Designing a Minibinder for a SpoU-Type Methyltransferase

The starting design is a 65-residue helical minibinder that lays its first two helices against a surface made mostly of loops. Its target is a tRNA/rRNA methyltransferase SpoU type domain-containing protein from the Patescibacteria group. All structures and binding outcomes here are computed predictions, not measurements.

Target sequence: MRERVVILHNIRSTHNVGSIFRTADAAGISKIFLTGYTPAPLDRFLREAKSIAKVALGAEKTVPWEKVLNLGALLNRLKKDGYSIVAVEQSKRSKDYRTWKGRGKAALIFGNEVRGLSSAVLQHSNLCIEIPMQGSKESLNVSVAAGIILFHQAL

Starting design: MAELKEELLDLMEEIMEILDELPDENDEIYKKAAEIFEAMEDVRDRGEDEAEYEAIIEKAKEFLQ

The predicted pose of the binder on its target:
């Protein structure tokens, strides 16, 4: 069994978060970690984020999630639990997502809509994969990237 | 209001860079930064007027100095 968890690090848009929850539910993702300033489906007073709920259409209630402020501690915890940390980002050492075999447990990190993932996050990752751009655009919306990546490796 | 919301998000990113550099959650600077960050999240998630945004933005800037 290939267990997959998702880390949403520093996502600004509640729309993107909600969309990724819906995609994760459909792709069979085991859990979503919301790190940094990524908004969560419930605030610390357990009140619902209506903007996320509107887009997620109940997936925020079916996909387990956890808000974690300290990304470094989370990555160390996941590595100890046998997860490979896979950053989804264009970088010098990234490789085409299609070449990734996806063995074992993996935690997939998606980053900020504009800035992506920092060098520090990439350095803490076991692997970096990218979606090769073939046209004039240099990147995809993070929720679109999640759709491509999560369904490529779901089965 | 759109400008204040964007400024709040930019400051949250700056404070997150500090939190990422201080991996020891028991560090006093880490604790203070995390406390301010939580208050900033409260305003981002539920703040409705400019005074709330302006107040938390001022606190964040004071911390970053």
């Amino acid at each position: 069994m290939r267990e997959r968890v998702v880390i949403l690090h520093n996502i600004r848009s509640t729309h993107n978060v909600g969309s990724i929850f819906r995609t994760a539910d459909a792709a069979g993702i085991s859990k979503i970690f919301l790190t940094g300033y990524t908004p969560a489906p419930l605030d610390r007073f357990l009140r619902e984020a209506k903007s996320i709920a509107k887009v997620a259409l109940g997936a925020e209630k079916t996909v387990p999630w956890e808000k974690v402020l300290n990304l470094g501690a989370l990555l160390n915890r996941l590595k100890k639990d046998g997860y490979s940390i896979v950053a989804v980002e264009q970088s010098k050492r990234s490789k085409d997502y299609r070449t990734w075999k996806g063995r074992g447990k993996a935690a997939l990190i998606f980053g900020n809509e504009v800035r992506g993932l920092s060098s520090a996050v990439l350095q803490h990752s076991n692997l970096c994969i990218e979606i090769p751009m073939q046209g004039s655009k240099e990147s995809l919306n993070v929720s679109v990237a999640a759709g491509i990546i999560l369904f490529h490796q779901a089965l | 209001m759109a400008e204040l919301k964007e400024e709040l998000l930019d400051l949250m990113e700056e404070i997150m860079e500090i939190l990422d550099e201080l991996p020891d959650e028991n560090d006093e600077i880490y604790k203070k930064a995390a406390e301010i960050f939580e208050a900033m999240e409260d305003v981002r998630d539920r703040g409705e007027d400019e005074a709330e945004y302006e107040a938390i933005i001022e606190k964040a800037k004071e911390f970053l100095q």

On binder helix 1, Asp10 and Glu13 form salt bridges with target Arg12, while Met16 and Leu19 rest against target Leu69. On helix 2, binder Phe37 meets target Tyr37, and binder Glu38 and Asp42 pair with target Arg44. This design is the first baseline, and every substitution is in the binder.

1. Phe37 lies against target Gly36, Tyr37 and Leu69, while Glu6, Met12 and Asp20 graze target Arg12, Tyr37 and His9, respectively. What does Glu6Gln + Met12Val + Asp20Asn + Phe37Tyr do? Result: The calculation disfavors this variant. Val12 packs against target Tyr37, but the new tyrosine loses target Gly36, and binder Asp10 loses its salt bridge. These losses may outweigh the added packing.

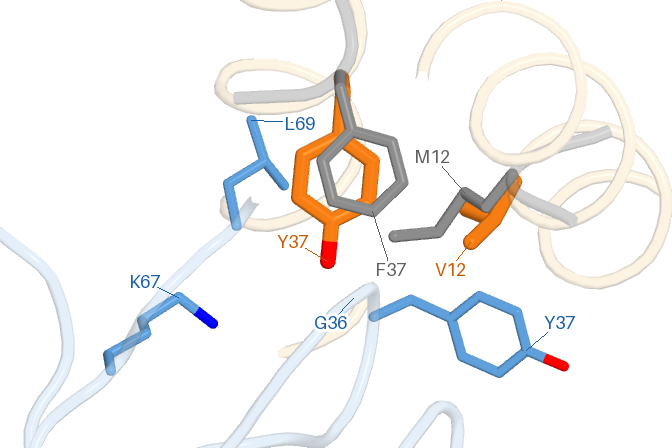
Phe37Tyr and Met12Val, with old side chains gray, new ones orange, and target Gly36, Tyr37, Lys67 and Leu69 blue. Only one of the repeated predictions is pictured each time, with dashes for its possible hydrogen bonds; the text goes by what most predictions agree on, which may be fewer bonds.

2. Glu13 pairs with target Arg12 and Arg115 and packs against target Tyr37 and Arg115, while Glu6 hardly reaches that same Arg12. How does Glu6Gln + Glu13Asp fare? Result: It is disfavored. Asp13 keeps both salt bridges and hydrogen-bonds to target Tyr37, but no longer packs against target Arg115, suggesting that length matters as well as charge.

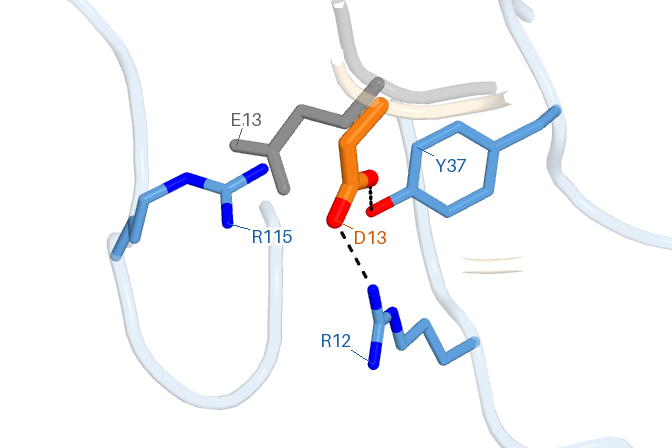
Glu13Asp beside target Arg12, Tyr37 and Arg115.

3. Asp10 forms a salt bridge with target Arg12, and Glu41 with target Lys67. What follows from Asp10Glu + Glu41Val? Result: The calculation is about indifferent, and the baseline stays. Glu10 makes no lasting contact and Val41 only brushes target Lys67. Both bridges appear dispensable, perhaps because water competes well for such charges.

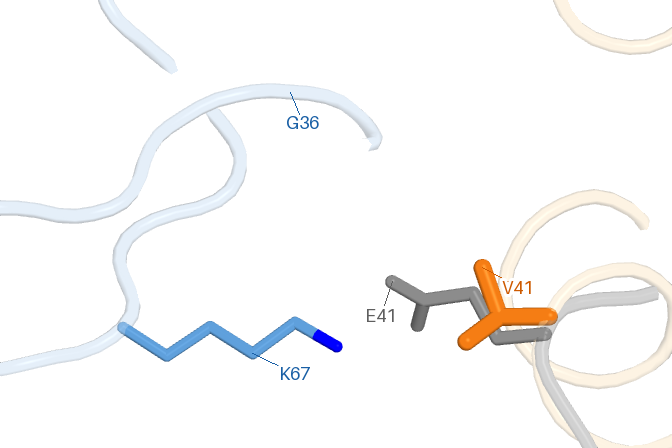
Glu41Val beside target Gly36 and Lys67.

4. The backbone of Pro23 hydrogen-bonds to target Asn70, and Glu41 pairs with target Lys67. What happens with Pro23Ala + Glu41Lys? Result: The variant is strongly disfavored, with no reliable binding arrangement predicted. Lys41 may repel target Lys67, and removing proline may loosen the binder's loop.

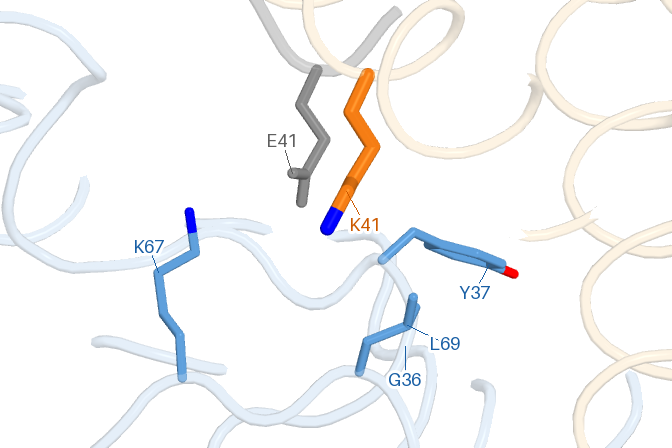
Glu41Lys with target Gly36, Tyr37, Lys67 and Leu69.

5. Tyr30 skims target Leu69 and Asn70, and Glu38 pairs with target Arg44. The binder's own Arg44 hydrogen-bonds to the backbone of target Tyr37, while its Arg46 pairs with target Asp43. How does Tyr30Phe + Glu38Phe + Arg44Lys + Arg46Glu compare? Result: The calculation strongly disfavors it and cannot place the binder with confidence. Disturbing several polar contacts at once is a plausible cause, but no substitution can be singled out.

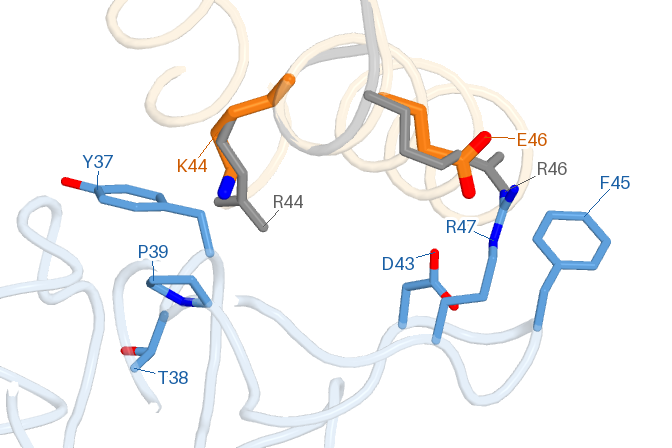
Arg46Glu and Arg44Lys, overlaid on the baseline pose, with target Tyr37, Pro39, Asp43 and Arg47.

6. Glu13 bridges target Arg12 and Arg115, and binder Arg44 contacts target Tyr37 and Pro39. What is the effect of Glu13Pro + Arg44Gln? Result: This pair is strongly disfavored, leaving the modelled complex uncertain. Proline removes the charge and lacks the backbone NH that a helix needs, so it may distort helix 1.

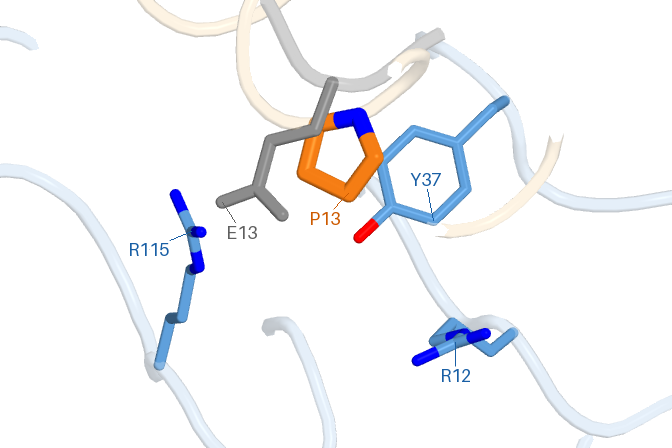
Glu13Pro beside target Arg12, Tyr37 and Arg115.

7. Met16 rests on target Gly36 and Leu69, while Asp20 just reaches target His9. Where does Met16Asn + Asp20Gln lead? Result: The variant is favored by the calculation and becomes the baseline. Asn16 hydrogen-bonds to target Asn10 and packs against target Gly36 and Tyr37. Gln20 bonds to the backbone of target Leu69 and Leu71, and through its own backbone to target Asn70. Glutamine's reach and amide donor group probably suit this stretch of main chain.

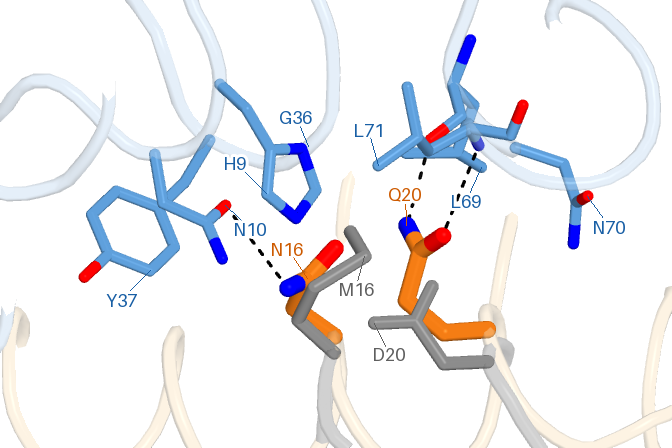
Met16Asn and Asp20Gln with target Asn10, Gly36, Tyr37, Leu69, Asn70 and Leu71.

8. Tyr30 lightly touches target Leu69, and Asp42 forms a salt bridge with target Arg44. What does Tyr30Met + Asp42Tyr bring? Result: Strongly disfavored, the variant has no dependable predicted placement. Trading a small acid for a bulky ring beside the target arginine may be responsible, although the effect of Met30 cannot be separated.

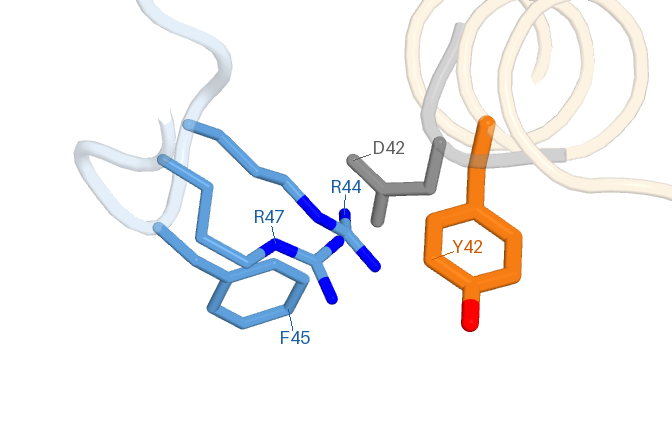
Asp42Tyr beside target Arg44, Phe45 and Arg47.

9. In this baseline, Glu6 and Glu13 pair with target Arg12, Glu38 pairs with target Arg44, and Gln20 bonds to the target backbone. How does Glu6Lys + Glu13Val + Gln20His + Glu38Leu perform? Result: It is strongly disfavored by the calculation. Val13 and Leu38 still pack against the target, and His20 bonds instead to the backbone of target Gly72, but all three acids' salt bridges disappear. Packing alone probably compensates poorly on this arginine-rich surface.

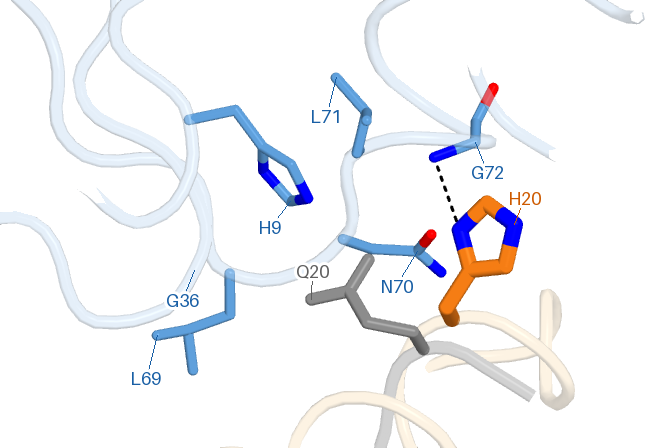
Gln20His with target His9, Leu69, Asn70, Leu71 and Gly72.

10. Phe37 sits against target Tyr37 and Leu69, while Glu38 both packs and pairs with target Arg44. What comes of Phe37Met + Glu38Tyr? Result: The calculation favors the variant, and both substitutions carry forward. Met37 makes only faint contact, Tyr38 lies against target Arg44, and binder Tyr30 gains packing with target Asn70. An aromatic face suits arginine's flat guanidinium group, which may offset the polar bonds lost at binder positions 10, 16 and 38.

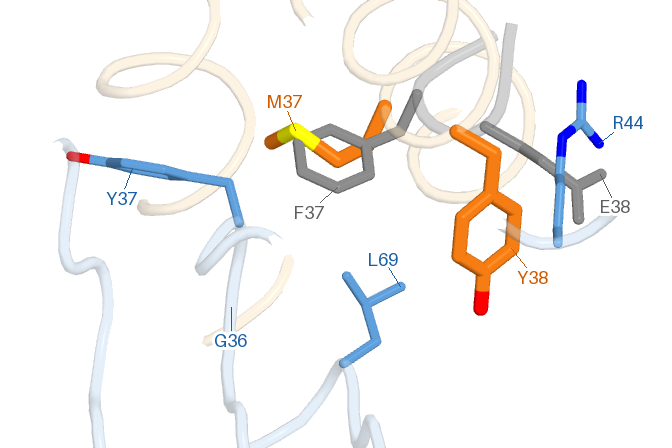
Phe37Met and Glu38Tyr with target Gly36, Tyr37, Arg44 and Leu69.

11. Met37 grazes target Tyr37 and Leu69, as Asp45 does target Pro39. What does Met37Val + Asp45Ile change? Result: The variant is strongly disfavored. Both new side chains make only marginal contact, while binder Asp42 switches from target Arg44 to Arg47 and nears the like-charged target Asp43. Binder Leu19 also loses its backbone hydrogen bond. Two beta-branched residues may unsettle helix 2.

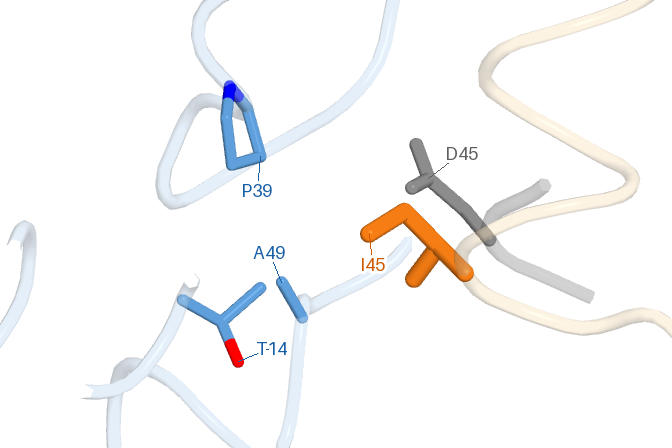
Asp45Ile beside target Thr14, Pro39 and Ala49.

12. Glu25, in a binder loop, has no consistent partner, and Glu41 pairs with target Lys67. How does Glu25Leu + Glu41Met turn out? Result: Favored by the calculation, it becomes the baseline. Leu25 settles against target Asn70, and Met41 against target Tyr37 and Lys67. The added packing probably outweighs a salt bridge that already looks dispensable in variant 3.

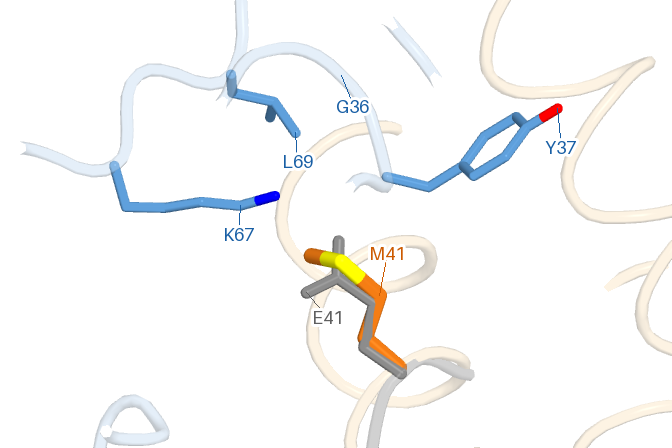
Glu41Met with target Gly36, Tyr37, Lys67 and Leu69.

13. Asn16 contacts target Tyr37, and Tyr38 now spans target Arg44 and Leu69. What happens with Asn16Arg + Tyr38Val? Result: The calculation strongly disfavors the pair and finds no convincing way to seat the binder. Arginine may crowd the interface or add unwelcome positive charge, while valine is probably too short to replace the ring.

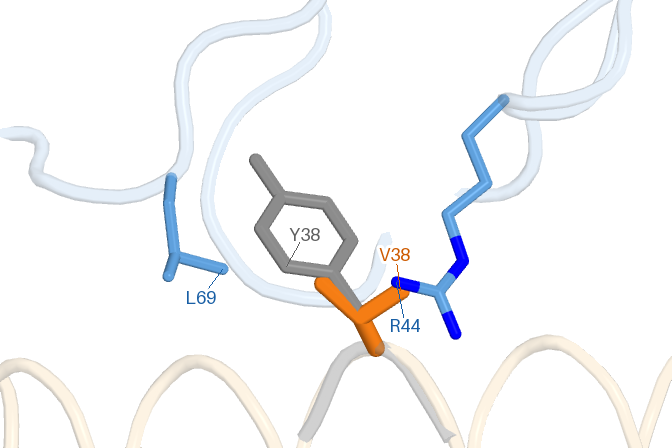
Tyr38Val, overlaid on the baseline pose, with target Arg44 and Leu69.

14. Glu21 makes no regular contact, whereas binder Arg44 bonds to the backbone of target Tyr37 and leans on target Pro39. How does Glu21Lys + Arg44Gln fare? Result: It is disfavored. Neither new residue holds a contact, and binder Asp42 and Asp45 approach the acidic target Asp43. Glutamine likely lacks the reach for arginine's backbone bond.

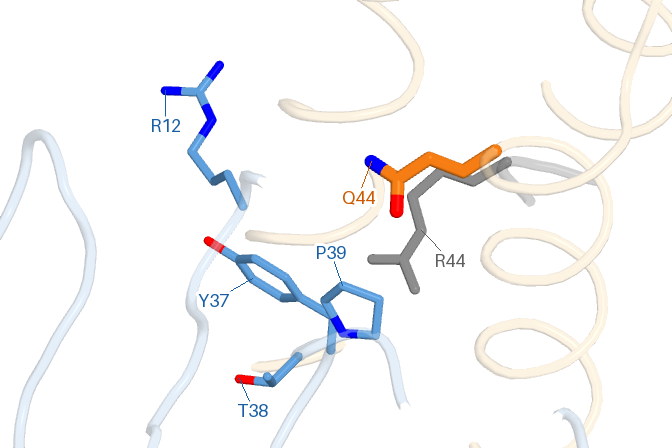
Arg44Gln with target Arg12, Tyr37, Thr38 and Pro39.

15. Leu19 packs against target Leu69 and bonds through its backbone to target Asn70, while Gln20 bonds to the backbone of target Leu69 and Leu71. What follows from Leu19Ile + Gln20Pro? Result: This variant is strongly disfavored. Ile19 packs against target Leu69 and Asn70, but Pro20 scarcely makes contact, and those hydrogen bonds vanish. Proline cannot donate a hydrogen bond and may also deform the helix.

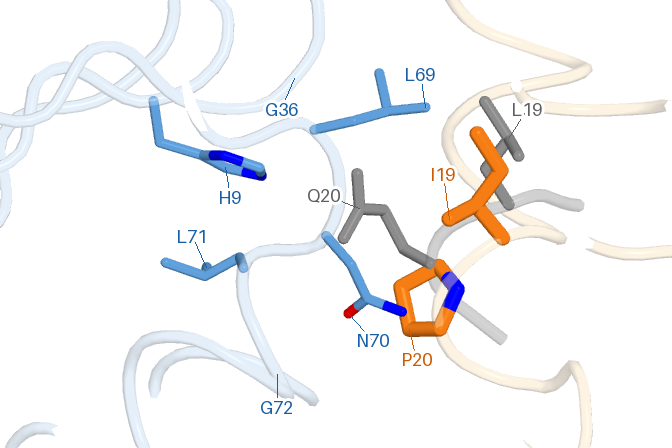
Gln20Pro and Leu19Ile with target His9, Leu69, Asn70 and Leu71.

16. Tyr30 rests on target Asn70, and Met37 brushes target Tyr37 and Leu69. What is the effect of Tyr30Thr + Met37Phe? Result: The calculation disfavors it. Phe37 packs against target Gly36, Tyr37 and Leu69, but Thr30 has no steady partner, and binder Glu13, Leu19 and Leu25 each lose packing. The local gain apparently fails to cover these wider losses.

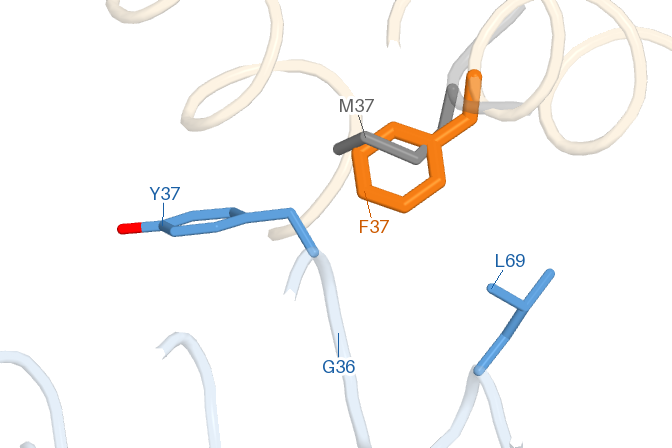
Met37Phe beside target Gly36, Tyr37 and Leu69.

17. Leu19 contacts target Leu69 and Asn70, Leu22 skims that asparagine, and Glu58 has no lasting contact. Arg46 pairs with target Asp43 and bonds to the backbone of target Glu48, but lies against the like-charged target Arg47. How does Leu19Ile + Leu22Ile + Arg46His + Glu58Ala compare? Result: It is favored, and all four substitutions are kept. Ile19 adds packing with target Asn70, Ile22 gains a backbone hydrogen bond to it, and Ala58 stays out of contact. His46 hydrogen-bonds to target Asp43 and packs against target Arg47, plausibly with less repulsion. Since Ile19 is tolerated here, proline is the likelier problem in variant 15.

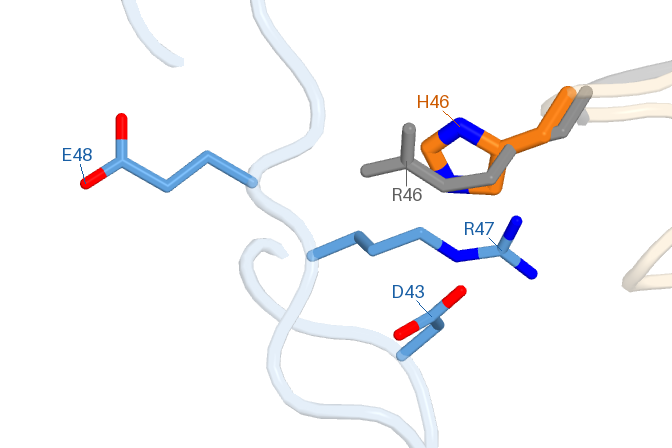
Arg46His beside target Asp43, Arg47 and Glu48.

Variant 17 is the best design overall, strongly favored over the start and with a confidently predicted interface. It carries Met16Asn + Leu19Ile + Asp20Gln + Leu22Ile + Glu25Leu + Phe37Met + Glu38Tyr + Glu41Met + Arg46His + Glu58Ala.

Final design: MAELKEELLDLMEEINEIIQEIPDLNDEIYKKAAEIMYAMMDVRDHGEDEAEYEAIIAKAKEFLQ

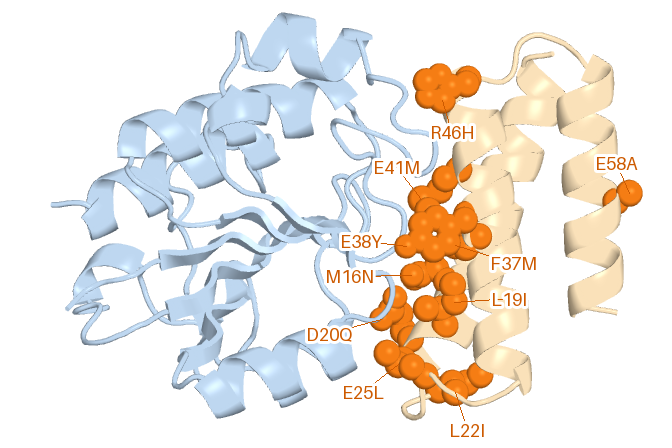
The final complex, with the target pale blue, the binder pale orange, and side chains that differ from the start as orange spheres.

What does this target want from a binder? Because the substitutions come in groups, preferences at single positions are inferences. On helix 1, the predictions favor glutamate at 13, long enough to engage target Arg12, Arg115 and Tyr37, and a compact asparagine at 16. They also favor glutamine at 20, bonding to the backbone of target Leu69 and Leu71. Around target Asn70, they favor packing from binder Ile19, Leu25 and Tyr30, supported by backbone hydrogen bonds from positions 19 and 22.

On helix 2, the predictions favor flexible methionines at 37 and 41 against target Tyr37, with a tyrosine at 38 and acids at 35 and 42 around target Arg44. The binder's arginine at 44 reaches the target backbone, and a largely neutral histidine at 46 suits the opposite charges of target Asp43 and Arg47.

The predictions disfavor variants that put proline at binder position 13 or 20, positive charge at 16 or 41, or beta-branched residues at both 37 and 45. They likewise disfavor those that shorten binder Glu13, Tyr30, Tyr38 or Arg44. Salt bridges from binder positions 10, 38 and 41 appear expendable when packing and backbone hydrogen bonds carry the interface.